The target is a PTS EIIA type-2 domain-containing protein from a Planctomycetota bacterium.

Target sequence: MHLSEILTPKDLHLGFNPGDKWNGIRILVENLVAAGRLSSERQADVLEDVLEREHSMSTGMEDGIAIPHAAVEGIEEVLATVGFVDADAQLDFDAVDGLPTQVVVLLVIPREQKMLHIRTMAEVARVLGDQELLARLVACGDQDEAYTLLTSATHST

Starting minibinder: MRGVIRFAESLAEAADGSDRLFLRLVVRYLEENDDLSDEEIVEILEEAADHFRNPAFTPLVRRVPSGHDGGELDERAARRAIDEAIELVREQQ

Co-folded model of the target and the binder:
Amino acid sequence: MHLSEILTPKDLHLGFNPGDKWNGIRILVENLVAAGRLSSERQADVLEDVLEREHSMSTGMEDGIAIPHAAVEGIEEVLATVGFVDADAQLDFDAVDGLPTQVVVLLVIPREQKMLHIRTMAEVARVLGDQELLARLVACGDQDEAYTLLTSATHST
Amino acid sequence: MRGVIRFAESLAEAADGSDRLFLRLVVRYLEENDDLSDEEIVEILEEAADHFRNPAFTPLVRRVPSGHDGGELDERAARRAIDEAIELVREQQ
């Protein structure tokens, strides 16, 4: 799978400055609803699941990446949205390396599809684990520029 | 399950960049999902091999007995493969 297959330009949010990781997660879940990816009836329970998972074990990874996520019932495909934090913001996601987070990827994954879970994580790591690419994505001027760059990266070998 | 977690942790410690990120995500998944079948564990290892750029990992996944379509994983063979994977990674450091 490619990350550009589960994202559209509308799912890429530049200038993401939520103040803290909990508000960041709330905003990203709202973004899924606003984009029509998640039913508004599922907003509260999906948000609760992602918050509970984050509370039990932080998803702030090394090198400025955080991947808040939950496996939920009642969806058939991965729902994804991304917040790119402004370079001068100091978003704390309790990261493994203690450094500020630069990109937050929210994933809502079908609970019964364990291999889709792993494949999705592999693709996120492949694309967003590339620090040069991440720096270019954060520097994009709009969603379409970011998506074009992301599309180029997802088709690279 | 504990051997598979140690295998993934050892590879993550030896890896960097996107490979390290992926392997750390695999470790977290394995820690949170202690009810995985042997077939699911083999599939996860094979998926990791396809993603993992270090050549040492790819040959080890190929040695794990395959049961993709309903076979049961021989636990001893899987443990041998994991032990060999850890040893191979250590020899490259």
């Amino acid at each position: 799978m490619h990350l550009s297959e589960i994202l559209t330009p509308k799912d890429l949010h530049l200038g993401f400055n939520p103040g803290d990781k909990w508000n960041g997660i709330r905003i990203l879940v709202e973004n899924l609803v606003a984009a029509g990816r998640l039913s508004s009836e599922r907003q509260a329970d999906v948000l609760e699941d992602v918050l509970e998972r984050e509370h039990s074990m932080s998803t702030g990874m090394e090198d400025g990446i955080a991947i808040p996520h939950a496996a939920v019932e009642g969806i058939e495909e991965v729902l994804a949205t991304v917040g790119f934090v402004d370079a001068d913001a100091q978003l704390d996601f309790d990261a493994v390396d203690g450094l500020p987070t630069q990109v937050v990827v929210l994933l809502v994954i079908p609970r019964e599809q364990k291999m889709l879970h792993i494949r999705t994580m592999a693709e996120v790591a492949r694309v967003l684990g590339d620090q040069e690419l991440l720096a270019r994505l954060v520097a994009c001027g709009d969603q379409d520029e970011a998506y074009t760059l992301l599309t180029s990266a997802t088709h690279s070998t | 399950m504990r051997g598979v977690i140690r295998f993934a942790e050892s590879l993550a410690e030896a890896a960097d960049g996107s490979d390290r990120l992926f392997l750390r995500l695999v470790v977290r998944y394995l820690e949170e999902n202690d009810d995985l079948s042997d077939e699911e564990i083999v599939e996860i290892l094979e998926e990791a091999a396809d993603h993992f750029r270090n050549p040492a990992f790819t040959p080890l996944v190929r040695r794990v007995p395959s049961g993709h379509d309903g076979g049961e994983l021989d636990e001893r063979a899987a443990r041998r493969a994991i032990d060999e994977a850890i040893e191979l990674v250590r020899e490259q450091q």

All structures and effects on binding described here came from computed models of the complex, not from measurements.

The first variant combined Glu31Pro and Glu32Asp in the binder's helix 2, and it ranked lower than the starting design. Asp32 kept the salt bridge to target Arg53, but position 31 lost its faint contact with target Met57. Binder Tyr29 and Glu40 also lost interactions with target Lys114, despite gains elsewhere. Proline within a helix breaks backbone hydrogen bonding, which made it the likelier culprit.

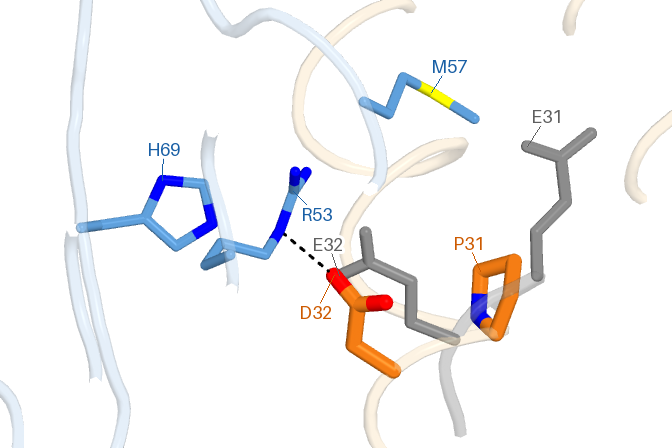
Glu31Pro and Glu32Asp, with old side chains in gray, new ones in orange, and target Arg53, Met57 and His69 in blue. Throughout, dashed lines are the polar contacts of just the one model drawn; the text goes by what most predictions agree on, which may be fewer bonds.

Ser18Thr, Phe22Ser and Glu31Val, all in helix 2, were predicted to diminish binding sharply. The binder could no longer be placed reliably on the target. Its Phe22 had rested against target Ile118, Met121 and Ala122, and a small polar serine would probably leave that hydrophobic patch uncovered.

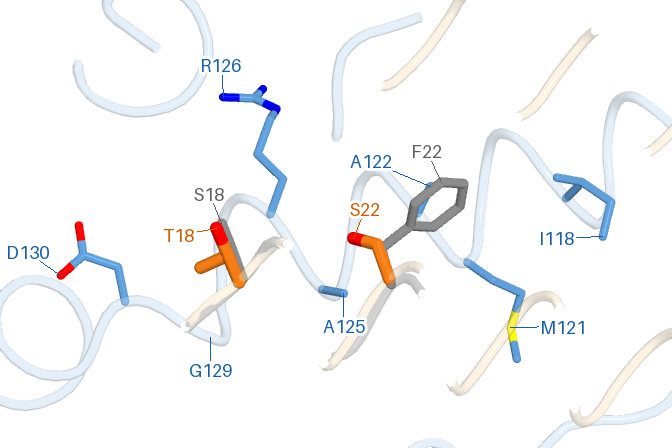
Ser18Thr and Phe22Ser near target Ile118, Met121, Ala122, Arg126 and Gly129.

With Tyr29Leu, Glu43Phe and His51Ile, the design came out behind the start in the prediction. Leu29 still touched target His117 and Ile118 but did not reach Lys114 as the tyrosine ring had, although binder Asp35 gained a salt bridge to that lysine. Phe43 in helix 3 and Ile51 in the following loop kept their respective target partners, Met115 and Ala122, so their added hydrophobicity found nothing new to cover.

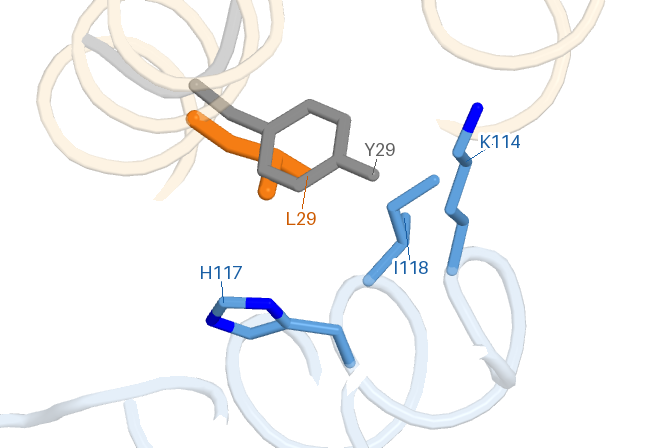
Tyr29Leu beside target Lys114, His117 and Ile118.

Pairing Tyr29Leu with Glu32Arg was expected to hurt badly, and no trustworthy complex emerged. Binder Glu32 had formed a salt bridge with target Arg53. Reversing its charge presumably turned that attraction into repulsion, on top of removing the ring at position 29.

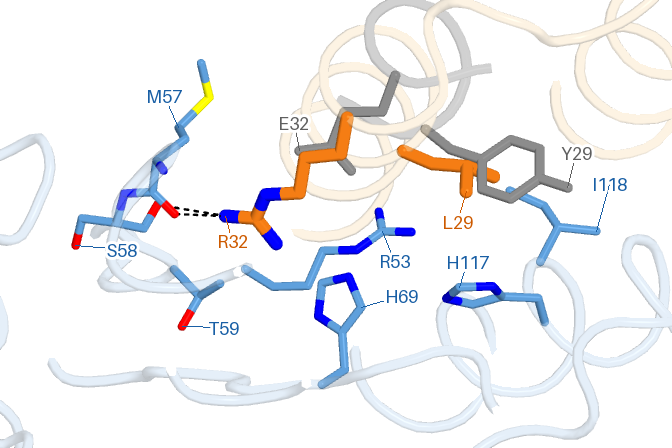
Glu32Arg and Tyr29Leu with target Arg53, His69, His117 and Ile118.

Next came Leu25Ile and Glu40Trp, which ranked lower than the start. In helix 2, Leu25 had fitted against target Met61, Ile67 and Met121, whereas isoleucine, which branches closer to the backbone, missed Met61. In helix 3, Trp40 traded a salt bridge with target Lys114 for contact with Met115. Either change could have been responsible.

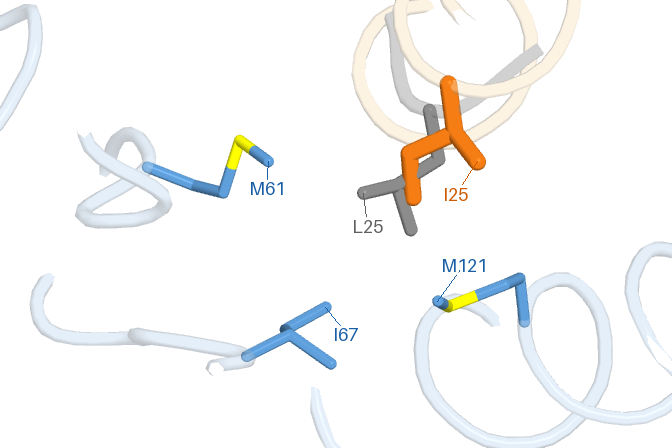
Leu25Ile among target Met61, Ile67 and Met121.

A variant carrying Arg20Asn, Tyr29Val and Arg53Tyr fell far behind in the prediction, with no dependable binding arrangement. Asparagine could not reproduce the salt bridge from binder Arg20 to target Glu62, and valine was probably too short to span target Lys114, His117 and Ile118. The binder's own Arg53, in a loop, had only grazed target Arg126.

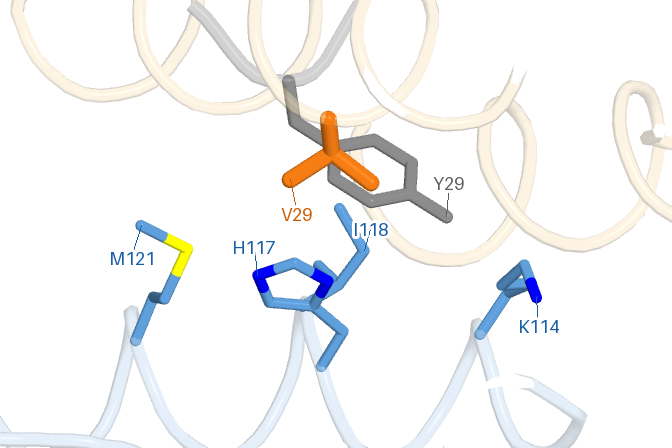
Tyr29Val near target Lys114, His117, Ile118 and Met121.

Leu25Asp, Glu32Met and Glu47Gly together were predicted to diminish binding greatly. The modelled complex was too uncertain to read, but the old contacts suggested why. Asp25 would put a charge against hydrophobic target Met61, Ile67 and Met121, while the other mutations removed the acids that had paired with target Arg53 and Arg119.

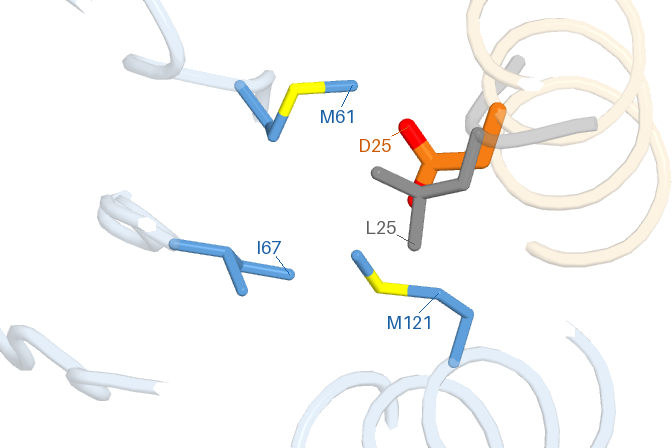
Leu25Asp laid onto the earlier design's pose, with target Met61, Ile67 and Met121.

The helix 2 mutations Arg20Val and Arg28Glu ranked far lower and left the binder's position unresolved. Val20 gave up the charge that had paired with target Glu62. Arg28 had lain along target Met57 and Met61 and hydrogen-bonded to the backbone of Ser58. Glutamate normally cannot donate such a bond, which may have added to the loss.

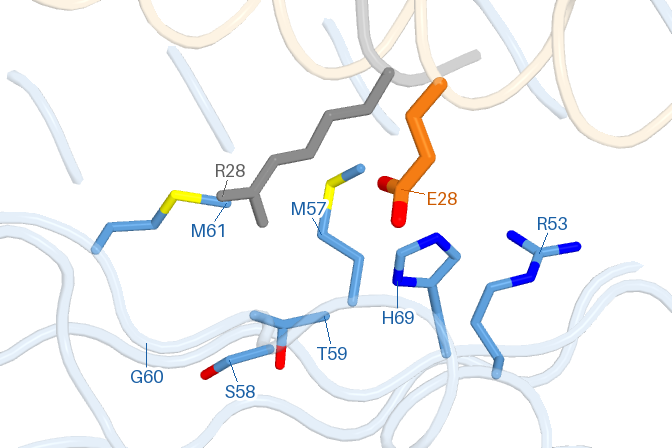
Arg28Glu with target Arg53, Met57, Ser58 and Met61.

Shortening two side chains with Leu25Val and Glu43Ala was expected to hurt. Val25 retained target Met121 but lost Met61 and Ile67, and binder Phe22 and Glu47 both lost touch with target Ile118. Since Ala43 still met target Met115, poor filling of the space at position 25 seemed the better explanation.

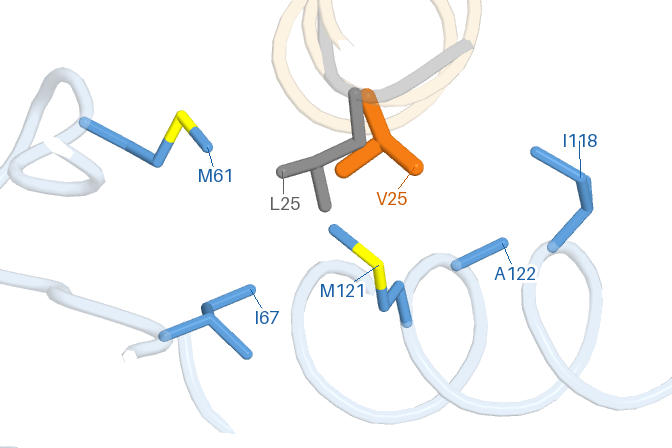
Leu25Val among target Met61, Ile67, Ile118 and Met121.

Glu31Trp, Ile44Val and Glu47Asn came out behind the start in the prediction. Trp31 made fuller contact with target Met57, but in helix 3, Val44 lost target Met115 and kept only Ile118. Asn47 touched target Met115 in place of Ile118 and Arg119, forfeiting the salt bridge. These losses may have outweighed the gains along helix 2.

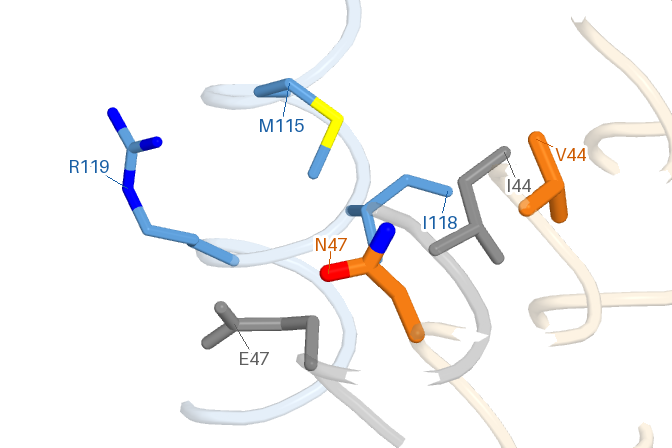
Glu47Asn and Ile44Val beside target Met115, Ile118 and Arg119.

Gly3Asn with Glu31His was predicted to boost binding substantially, and this variant became the current lead. His31 settled against target Met57, which glutamate had only brushed, and a ring plausibly suits methionine better than a carboxylate does. Binder Arg20, Leu21 and Arg24 added contacts with target Glu62, Leu128 and Met61, respectively, although helix 3 lost its salt bridges to target Lys114 and Arg119. Asn3 in helix 1 made no lasting contact with the target, but it could have acted through the fold, so the credit belonged to the pair.

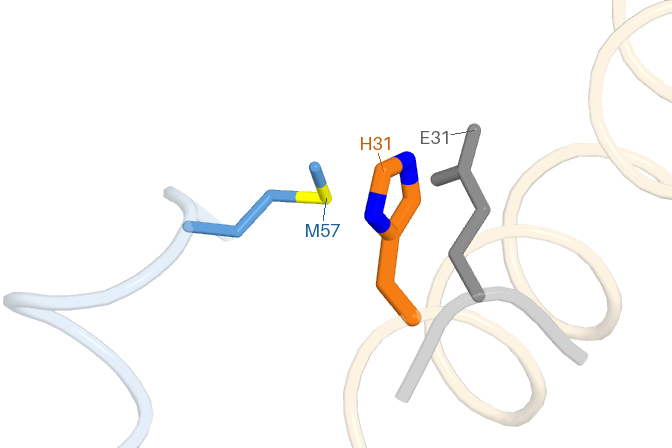
Glu31His next to target Met57.

Built on that lead, Arg24Glu, Leu25Val and Tyr29Arg ranked far lower and yielded no credible complex. Binder Arg24 had paired with target Glu62, so glutamate there would face another acid, while Arg29 would bring positive charge near target Lys114. Both likely repulsions came alongside a smaller side chain at the hydrophobic position 25.

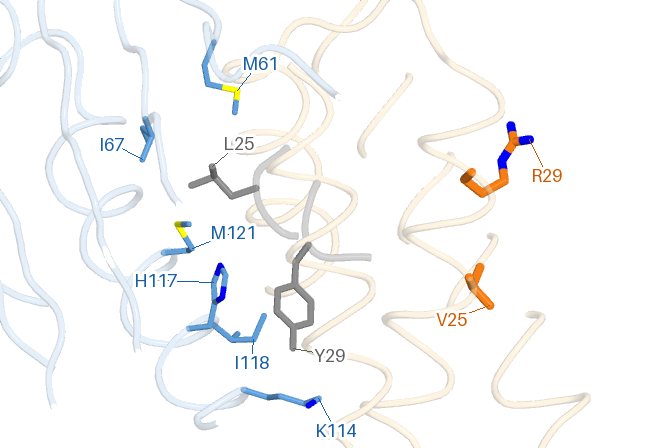
Leu25Val and Tyr29Arg laid onto the earlier design's pose, with target Met61, Ile67, Lys114, His117, Ile118 and Met121.

The prediction put Leu21Phe plus Glu32Asp behind the current lead. In helix 2, Phe21 kept target Met61 and Ala125 and reached Ile65 and Ile67, but lost Leu128. Asp32 held the salt bridge to target Arg53 without glutamate's hydrogen bond to target Ser56. Binder His31 also left target Met57, and binder Arg28 ended up near the like-charged target Arg53. The bulkier ring may have nudged the whole helix, though its effect was not isolated.

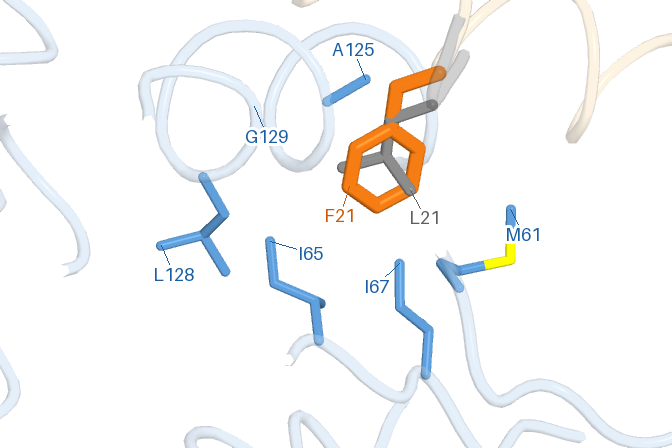
Leu21Phe among target Met61, Ile65, Ile67, Ala125 and Leu128.

Ser18Pro, Arg28Gln and Thr58Ser were expected to help, and all three were carried forward into the current lead. Gln28 gave up target Met61 but preserved the contact with Met57 and the hydrogen bond to the backbone of target Ser58. It also gained a hydrogen bond to target Arg53, which plausibly preferred a neutral amide to another arginine. Pro18 kept serine's contacts with target Arg126 and Gly129 near the start of helix 2, where proline is usually easier to accommodate. The binder's Ser58 in helix 4 had no persistent target contact, while its Glu47 regained the salt bridge to target Arg119. The individual contributions could not be separated.

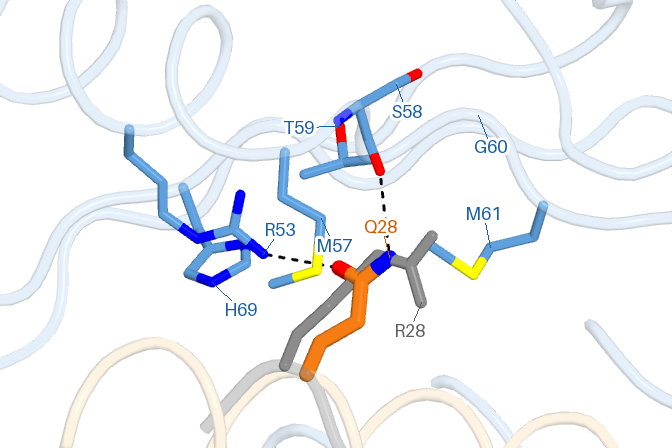
Arg28Gln with target Arg53, Met57, Ser58 and Met61.

Arg6Ala, Tyr29Phe and Arg53Glu ranked about level with the current lead and were not kept. Phe29 covered target Lys114, His117 and Ile118 as tyrosine had, suggesting that the ring mattered more than its hydroxyl. Binder position 6 in helix 1 stayed off the interface, and binder position 53 touched target His155 with either charge.

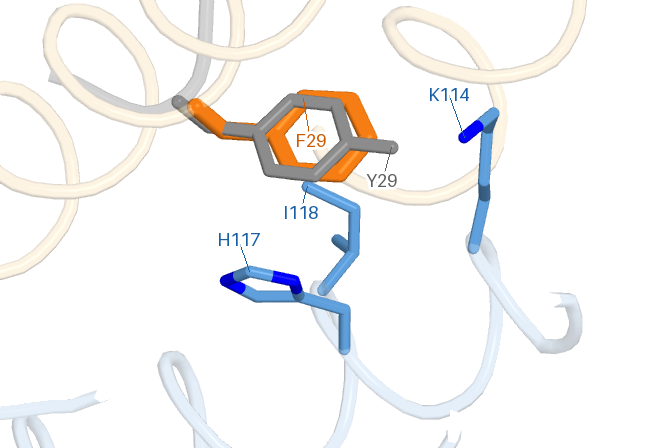
Tyr29Phe beside target Lys114, His117 and Ile118.

Combining Tyr29Phe, Glu32Asp and Asp50Ser left predicted binding essentially unchanged, so the current lead stood. Phe29 again preserved the ring contacts, and Asp32 kept the salt bridge to target Arg53 while dropping a hydrogen bond to target His69. A new hydrogen bond from binder Asn33 to target Lys114 may have compensated. Position 50 in helix 3 had no regular target partner before or after.

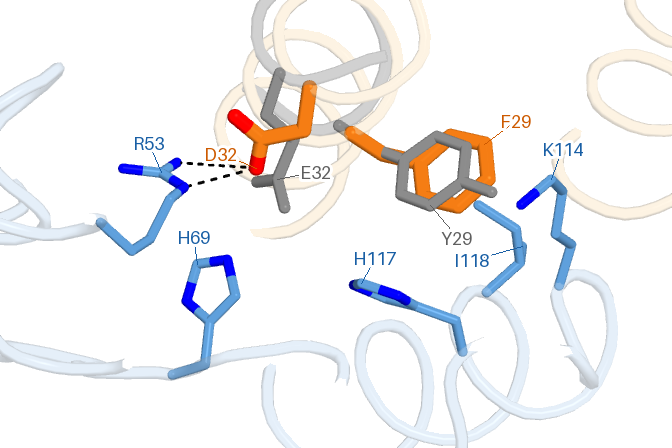
Tyr29Phe and Glu32Asp with target Arg53, His69, Lys114, His117 and Ile118.

Leu30Phe, Glu32Asp and Ala48Val were expected neither to help nor to hurt appreciably, and were not adopted. Phe30 in helix 2 did not engage the target, and Val48 in helix 3 only skimmed target Ile118, as alanine had. Asp32 still paired with target Arg53, which suggested that either acid could serve in this background.

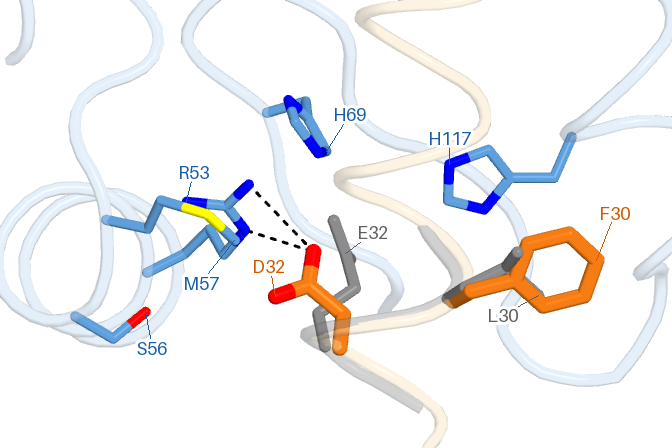
Glu32Asp and Leu30Phe with target Arg53, Ser56, Met57, His69 and His117.

Arg20Phe, Leu25Met and Glu32Leu came out far behind the current lead in the prediction. Phe20 and Leu32 still lay against target Glu62 and Arg53, respectively, but neither could form a salt bridge. Met25 lost target Met61, and binder Gln28 lost its hydrogen bond to the target's backbone. Covering charged target residues with hydrophobic side chains probably accounted for part of the drop.

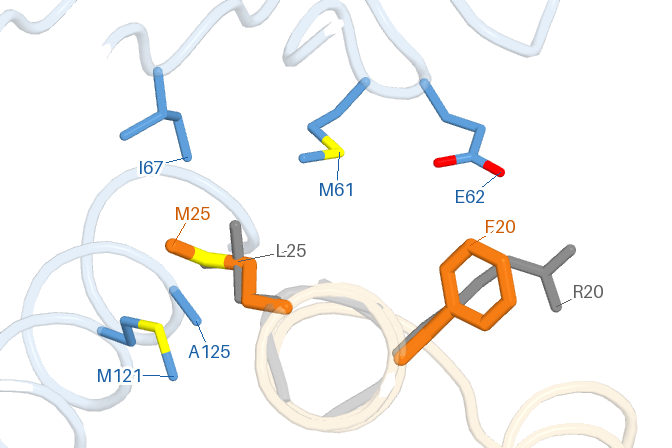
Leu25Met and Arg20Phe near target Met61, Glu62, Ile67 and Met121.

The best design overall carried Gly3Asn, Ser18Pro, Arg28Gln, Glu31His and Thr58Ser. It ranked far higher than the start, and its interface was predicted with confidence.

Final sequence: MRNVIRFAESLAEAADGPDRLFLRLVVQYLHENDDLSDEEIVEILEEAADHFRNPAFSPLVRRVPSGHDGGELDERAARRAIDEAIELVREQQ

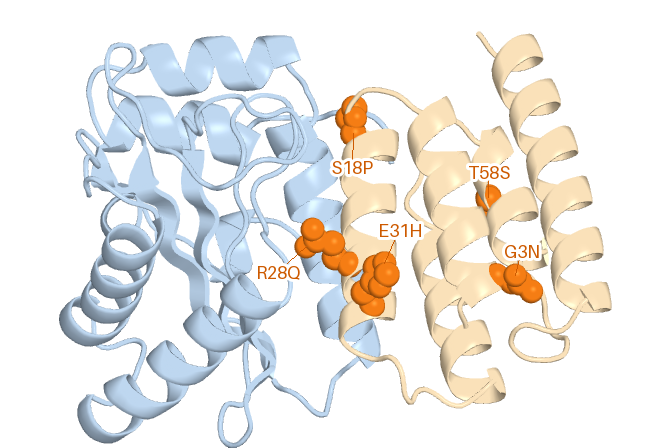
The whole final complex, with the target in pale blue, the binder in pale orange, and side chains that differ from the start as orange spheres.

The predictions favored a binder whose helix 2 carried most of the interface, with hydrophobic side chains at its center. Binder Leu21 and Leu25 met the surface around target Met61, Phe22 covered target Ile118, Met121 and Ala122, and either tyrosine or phenylalanine at 29 spanned target Lys114, His117 and Ile118. Shape appeared to matter, since every variant that replaced Leu25 ranked lower, although each carried other mutations too.

Around that center, the models favored matched polar partners: binder arginines at 20 and 24 for target Glu62, an acid at 32 for target Arg53, and, as parts of the improved combinations, glutamine at 28 and histidine at 31 beside target Met57. Binder Ile44 and Glu47 added support from helix 3 around target Ile118 and Arg119, though one large gain came despite losing that helix's salt bridges. The predictions argued against combinations that shrank the central side chains or made them charged, put proline well inside helix 2, or removed or reversed the charges facing target Glu62 and Arg53.